# Side-chain substitutions in an antibody Fv directed at a DUF3253 protein

The target was a DUF3253 domain-containing protein from Alphaproteobacteria, with the sequence: MSETIEDLVFRLASERGLGKTICPTEAAKAAAEQRGEEDWHGRLSDVRAAAVRLARRGKLAVYRKGKPVDPNNFKGIYRIGLPAPDAADETEPEAEAVITDAERSDGGDD

The starting binder was an antibody Fv, with the sequence: VH: QVQLQESGPGLVKPSQTLSLTCSFSGFSFSTSGVGIGWIRQPSGKGLEWLAHILYDDEKDYNPSLKSRLTISKDTSKNQVSLKITSVTAADTAVYFCARIAKTALRLDSWGQGTLVTVSS VL: DIQMTQSTSSLSASVGDRVTITCRASQSILKSLNWYQQKPGKAVKLLIYWASILQSGVPSRFSGSGSGTDYTLTISSLQQEDFATYFCQQVVSVPGTFGQGTKLEIK

Backbone model:
Amino acid sequence: MSETIEDLVFRLASERGLGKTICPTEAAKAAAEQRGEEDWHGRLSDVRAAAVRLARRGKLAVYRKGKPVDPNNFKGIYRIGLPAPDAADETEPEAEAVITDAERSDGGDD
Amino acid sequence: QVQLQESGPGLVKPSQTLSLTCSFSGFSFSTSGVGIGWIRQPSGKGLEWLAHILYDDEKDYNPSLKSRLTISKDTSKNQVSLKITSVTAADTAVYFCARIAKTALRLDSWGQGTLVTVSS
Amino acid sequence: DIQMTQSTSSLSASVGDRVTITCRASQSILKSLNWYQQKPGKAVKLLIYWASILQSGVPSRFSGSGSGTDYTLTISSLQQEDFATYFCQQVVSVPGTFGQGTKLEIK
Repeated sequence: MSETIEDLVFRLASERGLGKTICPTEAAKAAAEQRGEEDWHGRLSDVRAAAVRLARRGKLAVYRKGKPVDPNNFKGIYRIGLPAPDAADETEPEAEAVITDAERSDGGDD
Repeated sequence: QVQLQESGPGLVKPSQTLSLTCSFSGFSFSTSGVGIGWIRQPSGKGLEWLAHILYDDEKDYNPSLKSRLTISKDTSKNQVSLKITSVTAADTAVYFCARIAKTALRLDSWGQGTLVTVSS
Repeated sequence: DIQMTQSTSSLSASVGDRVTITCRASQSILKSLNWYQQKPGKAVKLLIYWASILQSGVPSRFSGSGSGTDYTLTISSLQQEDFATYFCQQVVSVPGTFGQGTKLEIK
């Protein structure tokens, strides 16, 4: 039994680590591969819904151009990652700013 | 500045419903991820997560207890309530409420707890 | 349910010691782990979240590490106020289970 798309998205973002992001396309391809599907495009909406649910619970965040956005009100190219800790909570300020890949074409995933 | 305080009946007879209230101040349910959770601790034992309610009314319950638990909020009164039906001696514990911070489902502020004893 | 095991229930140490408390999950929890400190008569205090991020106001002698199923809380130089019971909690899935606790006592 394959993991749910929500669990997959959370795992991929968590493995990427704090201060980094994944793109929706890589999550959709992983979801399709786990299910034996050749066409990953049909999984893009599932990935978006999972990212939104995780962000509403504070487990992940949706990013555009390296900045977190409202998970209930965004359009266009986005990335998914762990939320930034509160600045006062960090013991090591080594976390890199979330890198935006504005050149990525997966903005059609919206 | 965040403060939480539990209130409850102290003593409850078996088979009755235990009602607990968490009164809070210094924050509101306005930010994604924020919420209130309930945790209990039997004497000399560990902590058991019971339920939580988030800002958007999303609720989760401990599956082992979910048929007996009801969580709700009243934002006009800054209160969250937990009810546990059909109590037994196994429900004797100190009951805590705690704020869930906006990230990591972390319980970043706890009340002092209220003891509930289930006894004939 | 994910079981969280703190194999040491009690640990004795002296002021100035380096102390390590361990927590093991029954399956991978992807660093979704929080650490708490409990003292009698005081509210429970959050120390660490996401396995390694220090909560605001917590002294830097506390640190956390780990991945997969194995996690640790380290106190680099134990202070008198650090004698308490420490709990880990996983928050990857419902129910957000706690370890049984490790009581740190003065030697």

In the starting model, the site combined helical and loop residues of the target. The heavy chain met the helical Arg56 and Arg57, and its CDR-H3 loop reached Gly58, Lys59, Pro83, Asp86 and Asp89. The light chain covered the helix bearing Phe10, Arg11 and Ser14, along with parts of the proline-rich, acidic stretch from Pro83 to Thr91.

All structures and binding effects described here came from computational prediction, and none was measured. Residues were numbered sequentially along each chain, without an antibody numbering scheme. Each mutant was made from, and compared with, the best design up to that point, called the template.

(1) Relative to the template, light-chain Ile53 to Tyr made the predicted interaction neither stronger nor weaker. This CDR-L2 isoleucine had rested on target Pro85. In a shifted pose, the longer tyrosine kept that contact and also reached target Leu18, but the added surface brought no evident benefit, and isoleucine was retained.

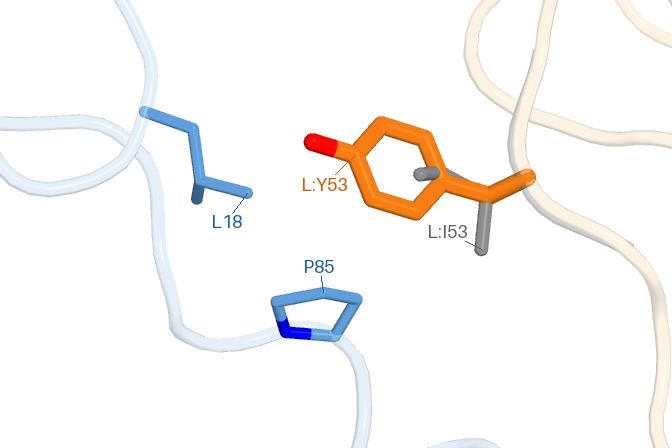
Light-chain Ile53 to Tyr beside target Leu18 and Pro85, with the old binder laid onto the new pose (old side chain gray, new side chain orange, target residues blue). Throughout, dashed lines are the polar contacts of just the one model drawn; the text counts only contacts that most of the models share.

(2) The modelled grip of the heavy-chain Ser32 to Ile mutant tightened. Serine at this CDR-H1 position had only grazed target Ala55 and Arg56, whereas isoleucine lay against Arg56 and Pro71. A larger nonpolar side chain probably suited the proline ring and the aliphatic stem of the arginine. This mutant became the template.

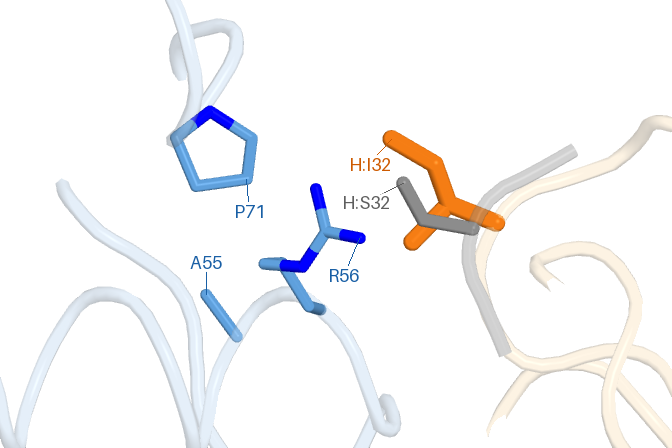
Heavy-chain Ser32 to Ile, with target Ala55, Arg56 and Pro71.

(3) The light-chain Ser32 to Ile substitution severely hurt predicted binding. The CDR-L1 serine had made glancing contact with target Phe10, and with isoleucine no reliable bound arrangement emerged. There may have been too little room for a branched side chain, so a sparse contact need not signal an empty pocket. Serine was kept.

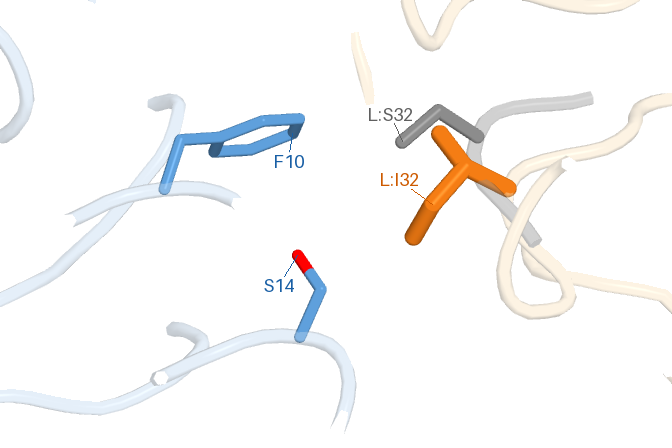
Light-chain Ser32 to Ile, with target Phe10 and Ser14.

(4) When heavy-chain Thr103 to Val was introduced, the template remained by far the better predicted binder. This CDR-H3 threonine had sat against target Pro83, but the mutant could not be placed on the target with any certainty. Valine is nearly the same shape as threonine, which suggested a role for the hydroxyl group that the listed contact did not reveal.

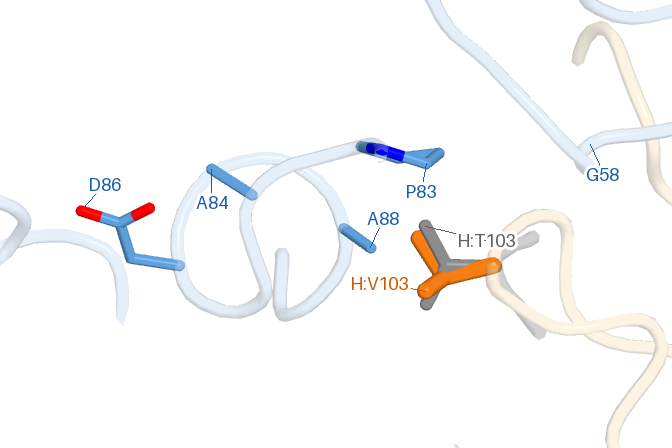
Heavy-chain Thr103 to Val, with target Gly58, Pro83, Ala84, Asp86 and Ala88.

(5) As a result of light-chain Tyr49 to Gly, computed affinity decreased sharply. Although a framework residue, the tyrosine had both leaned on target Asp89 and hydrogen-bonded to it. Glycine offered neither ring nor hydroxyl, and the mutant had no well-defined binding mode. Removing the ring may also have left neighbouring loops unsupported. Tyrosine stayed.

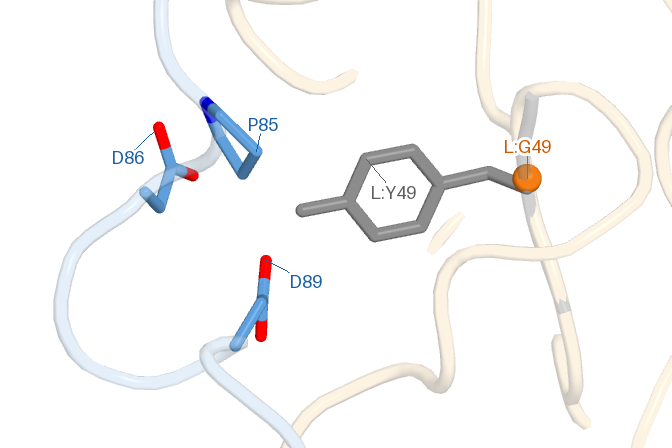
Light-chain Tyr49 to Gly, laid onto the earlier design's pose, with target Pro85, Asp86 and Asp89.

(6) Compared with the template, heavy-chain Arg106 to Lys made the modelled interaction weaker. At this CDR-H3 position, both residues formed salt bridges with target Asp86 and Asp89, so the contacts did not explain the loss. Arginine's broad guanidinium group may have offered better hydrogen-bonding geometry than lysine's amine, and it was retained.

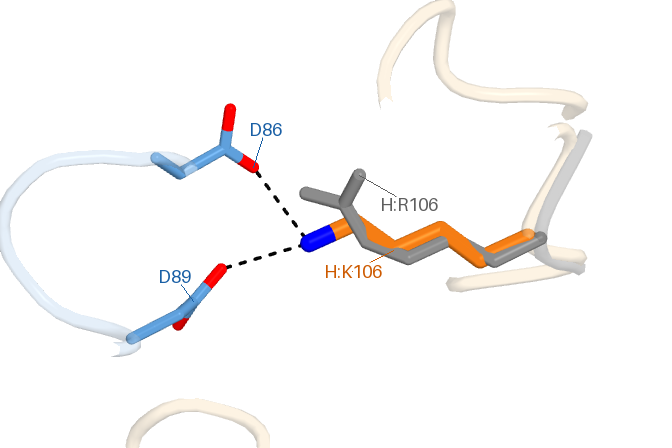
Heavy-chain Arg106 to Lys near target Asp86 and Asp89, with the old binder laid onto the new pose.

(7) The predicted grip of the heavy-chain Thr103 to Gly mutant loosened greatly. The side chain that had met target Pro83 was gone, and no dependable complex was obtained. Glycine may have made CDR-H3 too flexible, but since valine had also fared badly, the position seemed to need threonine's particular combination of shape and polarity. The template was unchanged.

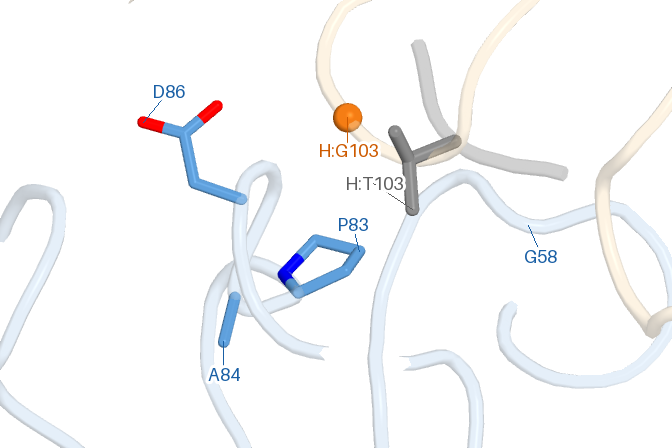
Heavy-chain Thr103 to Gly, with target Gly58, Pro83, Ala84 and Asp86.

(8) The heavy-chain Ile32 to Asp substitution did great harm to computed binding. Isoleucine had covered target Arg56 and Pro71, while the placement of the aspartate mutant was uncertain. An acid beside an arginine might look attractive, but this spot apparently rewarded nonpolar contact, and burying a carboxylate would carry a desolvation cost. Isoleucine was kept.

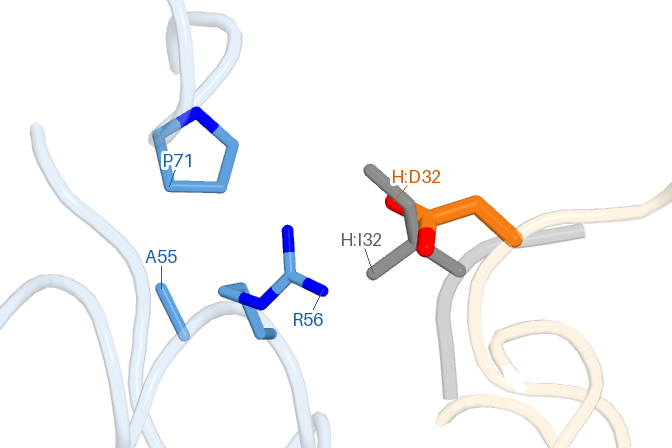
Heavy-chain Ile32 to Asp, laid onto the earlier design's pose, with target Ala55, Arg56 and Pro71.

(9) With heavy-chain Leu54 to Phe, the template was far outperformed as a predicted binder. Both side chains lay against target Arg57 from CDR-H2, although the pose shifted and light-chain Leu30 lost contact with target Ser14. A flat aromatic ring can engage arginine through stacking and cation–π attraction, which leucine cannot, and this plausibly accounted for the gain. The substitution was carried forward.

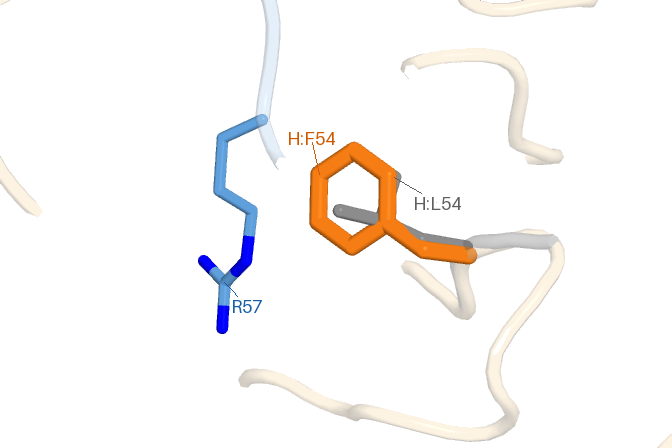
Heavy-chain Leu54 to Phe beside target Arg57, with the old binder laid onto the new pose.

(10) Following light-chain Leu30 to Ile, expected affinity decreased. The CDR-L1 leucine had contacted target Phe10 and Arg11, and isoleucine added Ser14 in an altered pose. Heavy-chain Arg106 also gained a salt bridge to target Asp86, and light-chain Trp50 reached target Ala84. These gains left the decline unexplained, though branching nearer the backbone may have strained the loop. Leucine remained.

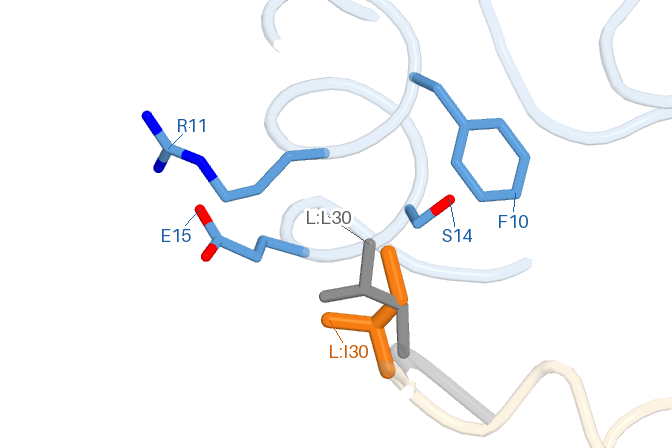
Light-chain Leu30 to Ile, with target Phe10, Arg11, Ser14 and Glu15.

(11) Relative to the template, light-chain Ser56 to Lys left the computed interaction about as strong. Like the CDR-L2 serine, lysine merely brushed target Asp89, while light-chain Ile53 lost a contact with target Leu18. Placing opposite charges near each other did not produce a salt bridge here, and the substitution was not adopted.

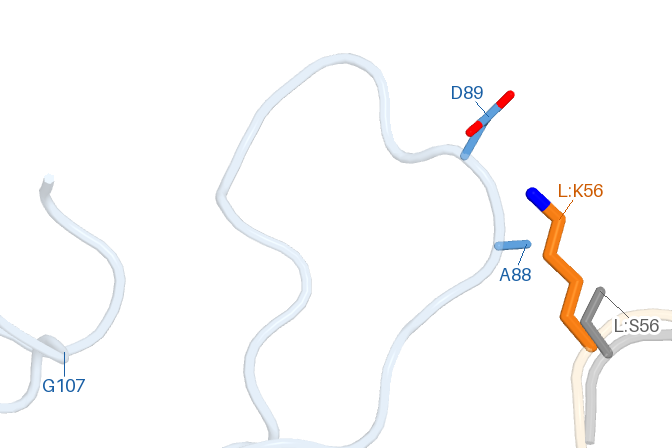
Light-chain Ser56 to Lys, with target Ala88, Asp89 and Gly107.

(12) The grip of the heavy-chain Ala104 to Phe mutant was predicted to tighten. This CDR-H3 residue kept its main-chain hydrogen bond to target Gly58, and the new ring settled against target Leu18 and Pro83, probably burying nonpolar surface beyond alanine's reach. As the pose adjusted, light-chain Trp50 left target Pro83 and Pro85 and gained Phe10, Ser14 and Leu82. This mutant became the template.

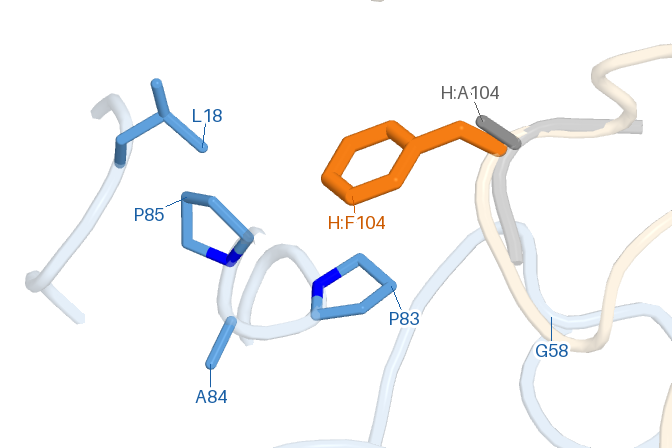
Heavy-chain Ala104 to Phe, with target Leu18, Gly58, Pro83, Ala84 and Pro85.

(13) The heavy-chain Asp56 to Gln substitution was neutral for predicted binding. The CDR-H2 aspartate had formed salt bridges with target Arg56 and Arg57; glutamine instead lay along Arg56 and hydrogen-bonded to target Asn72. In the shifted pose, heavy-chain Glu58 paired with both arginines, which probably compensated, and light-chain Ile53 parted from target Leu18. Aspartate was retained.

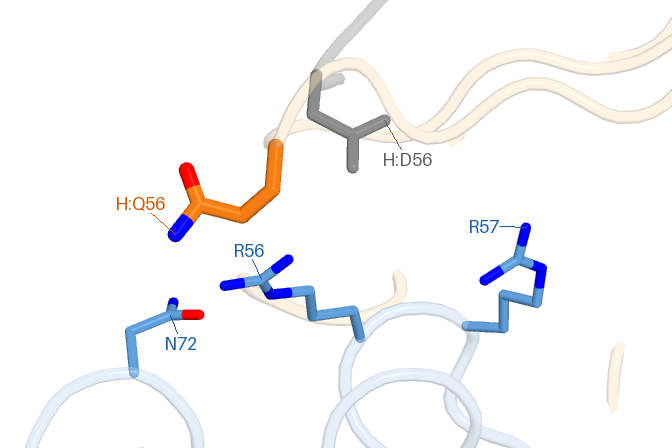
Heavy-chain Asp56 to Gln, with target Arg56, Arg57 and Asn72.

(14) When heavy-chain Gly33 to Gln was made, the template stayed much the better modelled binder. The CDR-H1 glycine had shared a main-chain hydrogen bond with target Arg56, whereas glutamine found no lasting partner. The pose moved, and heavy-chain Ile32 came away from target Arg56 and Pro71. The loop's close approach probably depended on glycine's small size or backbone freedom.

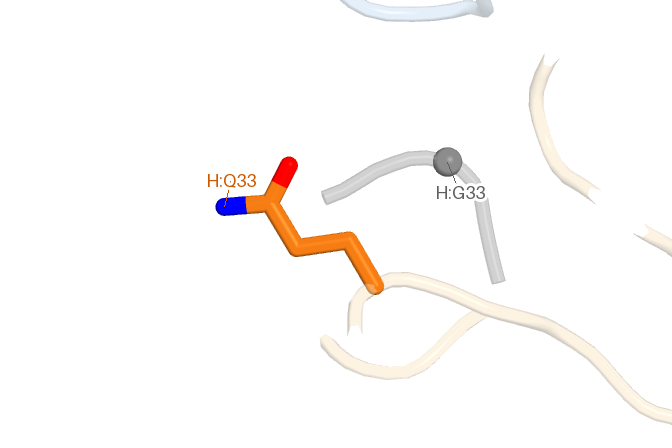
Heavy-chain Gly33 to Gln, with the old binder laid onto the new pose.

(15) After light-chain Trp50 to Leu, predicted affinity held. The CDR-L2 tryptophan had spanned target Phe10, Ser14, Leu18 and Leu82, of which leucine kept only Leu18. Heavy-chain Phe104 and light-chain Ile53 both lost target Leu18, while light-chain Tyr49 gained target Pro85. The large indole apparently contributed less than its footprint implied, but it stayed in the template.

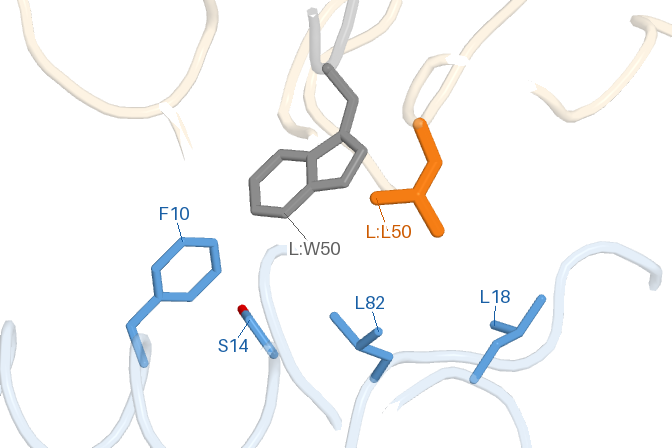
Light-chain Trp50 to Leu, with target Phe10, Ser14, Leu18 and Leu82.

(16) Against the template, heavy-chain Phe54 to Tyr made the modelled interaction neither stronger nor weaker. Tyrosine rested on target Arg57 as phenylalanine had. This supported the inference that the aromatic ring was the useful feature, with the hydroxyl simply tolerated. Phenylalanine was kept.

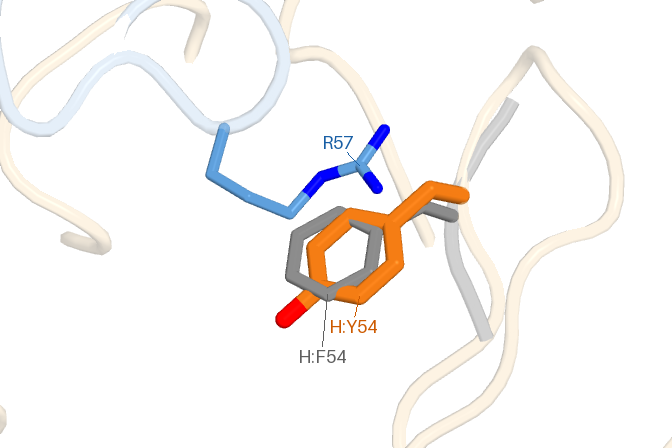
Heavy-chain Phe54 to Tyr, with target Arg57.

(17) The computed grip of the heavy-chain Tyr55 to Arg mutant neither tightened nor loosened. This CDR-H2 position was marginal in both forms, with tyrosine skimming target Arg56 and Arg57 and arginine skimming target Asn72. The salt bridges to the target arginines passed from heavy-chain Asp56 to heavy-chain Glu58, apparently an even exchange, and light-chain Ile53 lost target Leu18. The template stood.

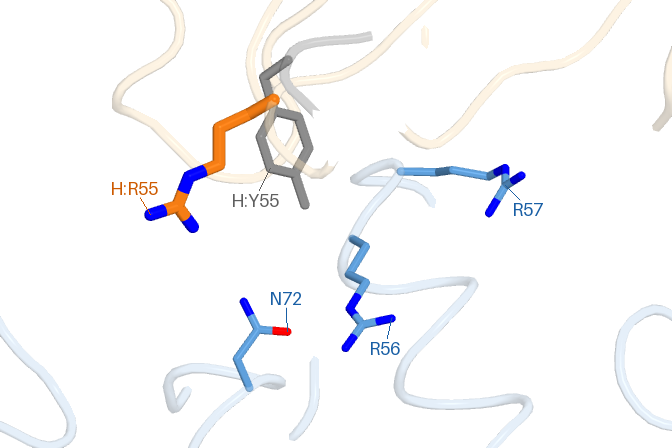
Heavy-chain Tyr55 to Arg, with target Arg56, Arg57 and Asn72.

(18) The heavy-chain Lys102 to Arg substitution was predicted to be neutral for binding. The CDR-H3 lysine had lain against target Glu90 and hydrogen-bonded to its backbone, whereas arginine formed a salt bridge with target Asp86. The acidic loop seemed to offer either base a comparable partner, and lysine was retained.

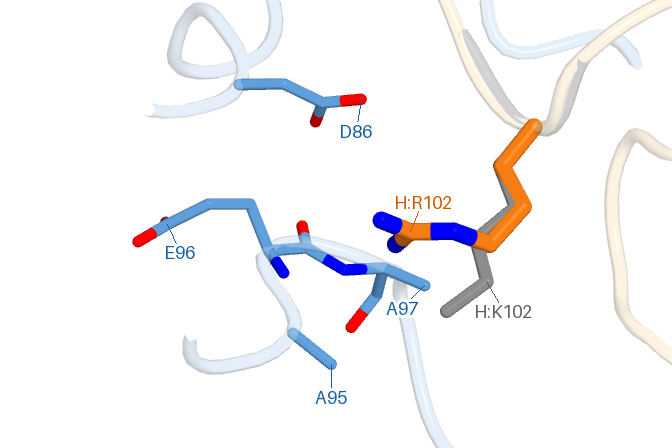
Heavy-chain Lys102 to Arg near target Asp86, Ala95, Glu96 and Ala97, with the old binder laid onto the new pose.

The best design overall carried three heavy-chain substitutions: Ser32 to Ile, Leu54 to Phe and Ala104 to Phe. It was predicted to bind far better than the starting Fv, through a well-defined interface.

Its sequence was: VH: QVQLQESGPGLVKPSQTLSLTCSFSGFSFSTIGVGIGWIRQPSGKGLEWLAHIFYDDEKDYNPSLKSRLTISKDTSKNQVSLKITSVTAADTAVYFCARIAKTFLRLDSWGQGTLVTVSS VL: DIQMTQSTSSLSASVGDRVTITCRASQSILKSLNWYQQKPGKAVKLLIYWASILQSGVPSRFSGSGSGTDYTLTISSLQQEDFATYFCQQVVSVPGTFGQGTKLEIK

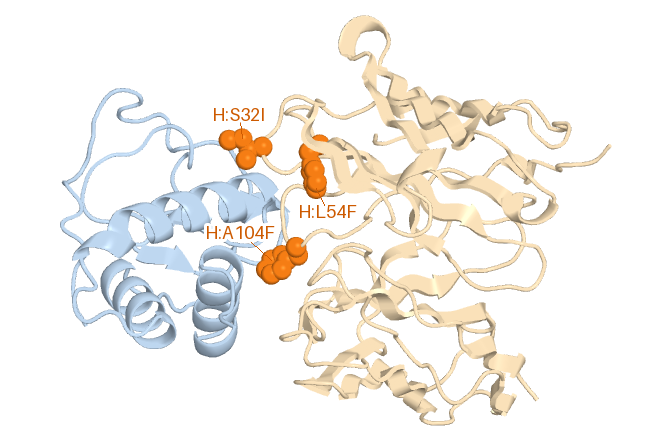
The whole final complex, with the target pale blue, the binder pale orange and the side chains that differ from the start as orange spheres.

Taken together, the predictions favored nonpolar and aromatic contact at three heavy-chain positions: isoleucine at 32 against target Arg56 and Pro71, phenylalanine or tyrosine at 54 against target Arg57, and phenylalanine at 104 against target Leu18 and Pro83. Main-chain hydrogen bonds accompanied these contacts, from heavy-chain Gly33 to target Arg56 and from heavy-chain position 104 to target Gly58. Among charged residues, arginine was preferred to lysine at heavy-chain 106, facing the acidic target loop (Glu90 in the final model), while an acid at either heavy-chain 56 or 58 appeared able to pair with the target arginines. On the light chain, Leu30 and the unvaried Val92 covered target Phe10, and positions 50, 53 and 56 tolerated the substitutions tried.

The predictions argued most strongly against adding bulk at heavy-chain Gly33 or light-chain Ser32, placing an acid at heavy-chain 32, replacing heavy-chain Thr103, or stripping the side chain from light-chain Tyr49. They also favored fit over sheer extent of contact, since even the conservative change from leucine to isoleucine at light-chain 30 touched more of the target and lowered predicted affinity.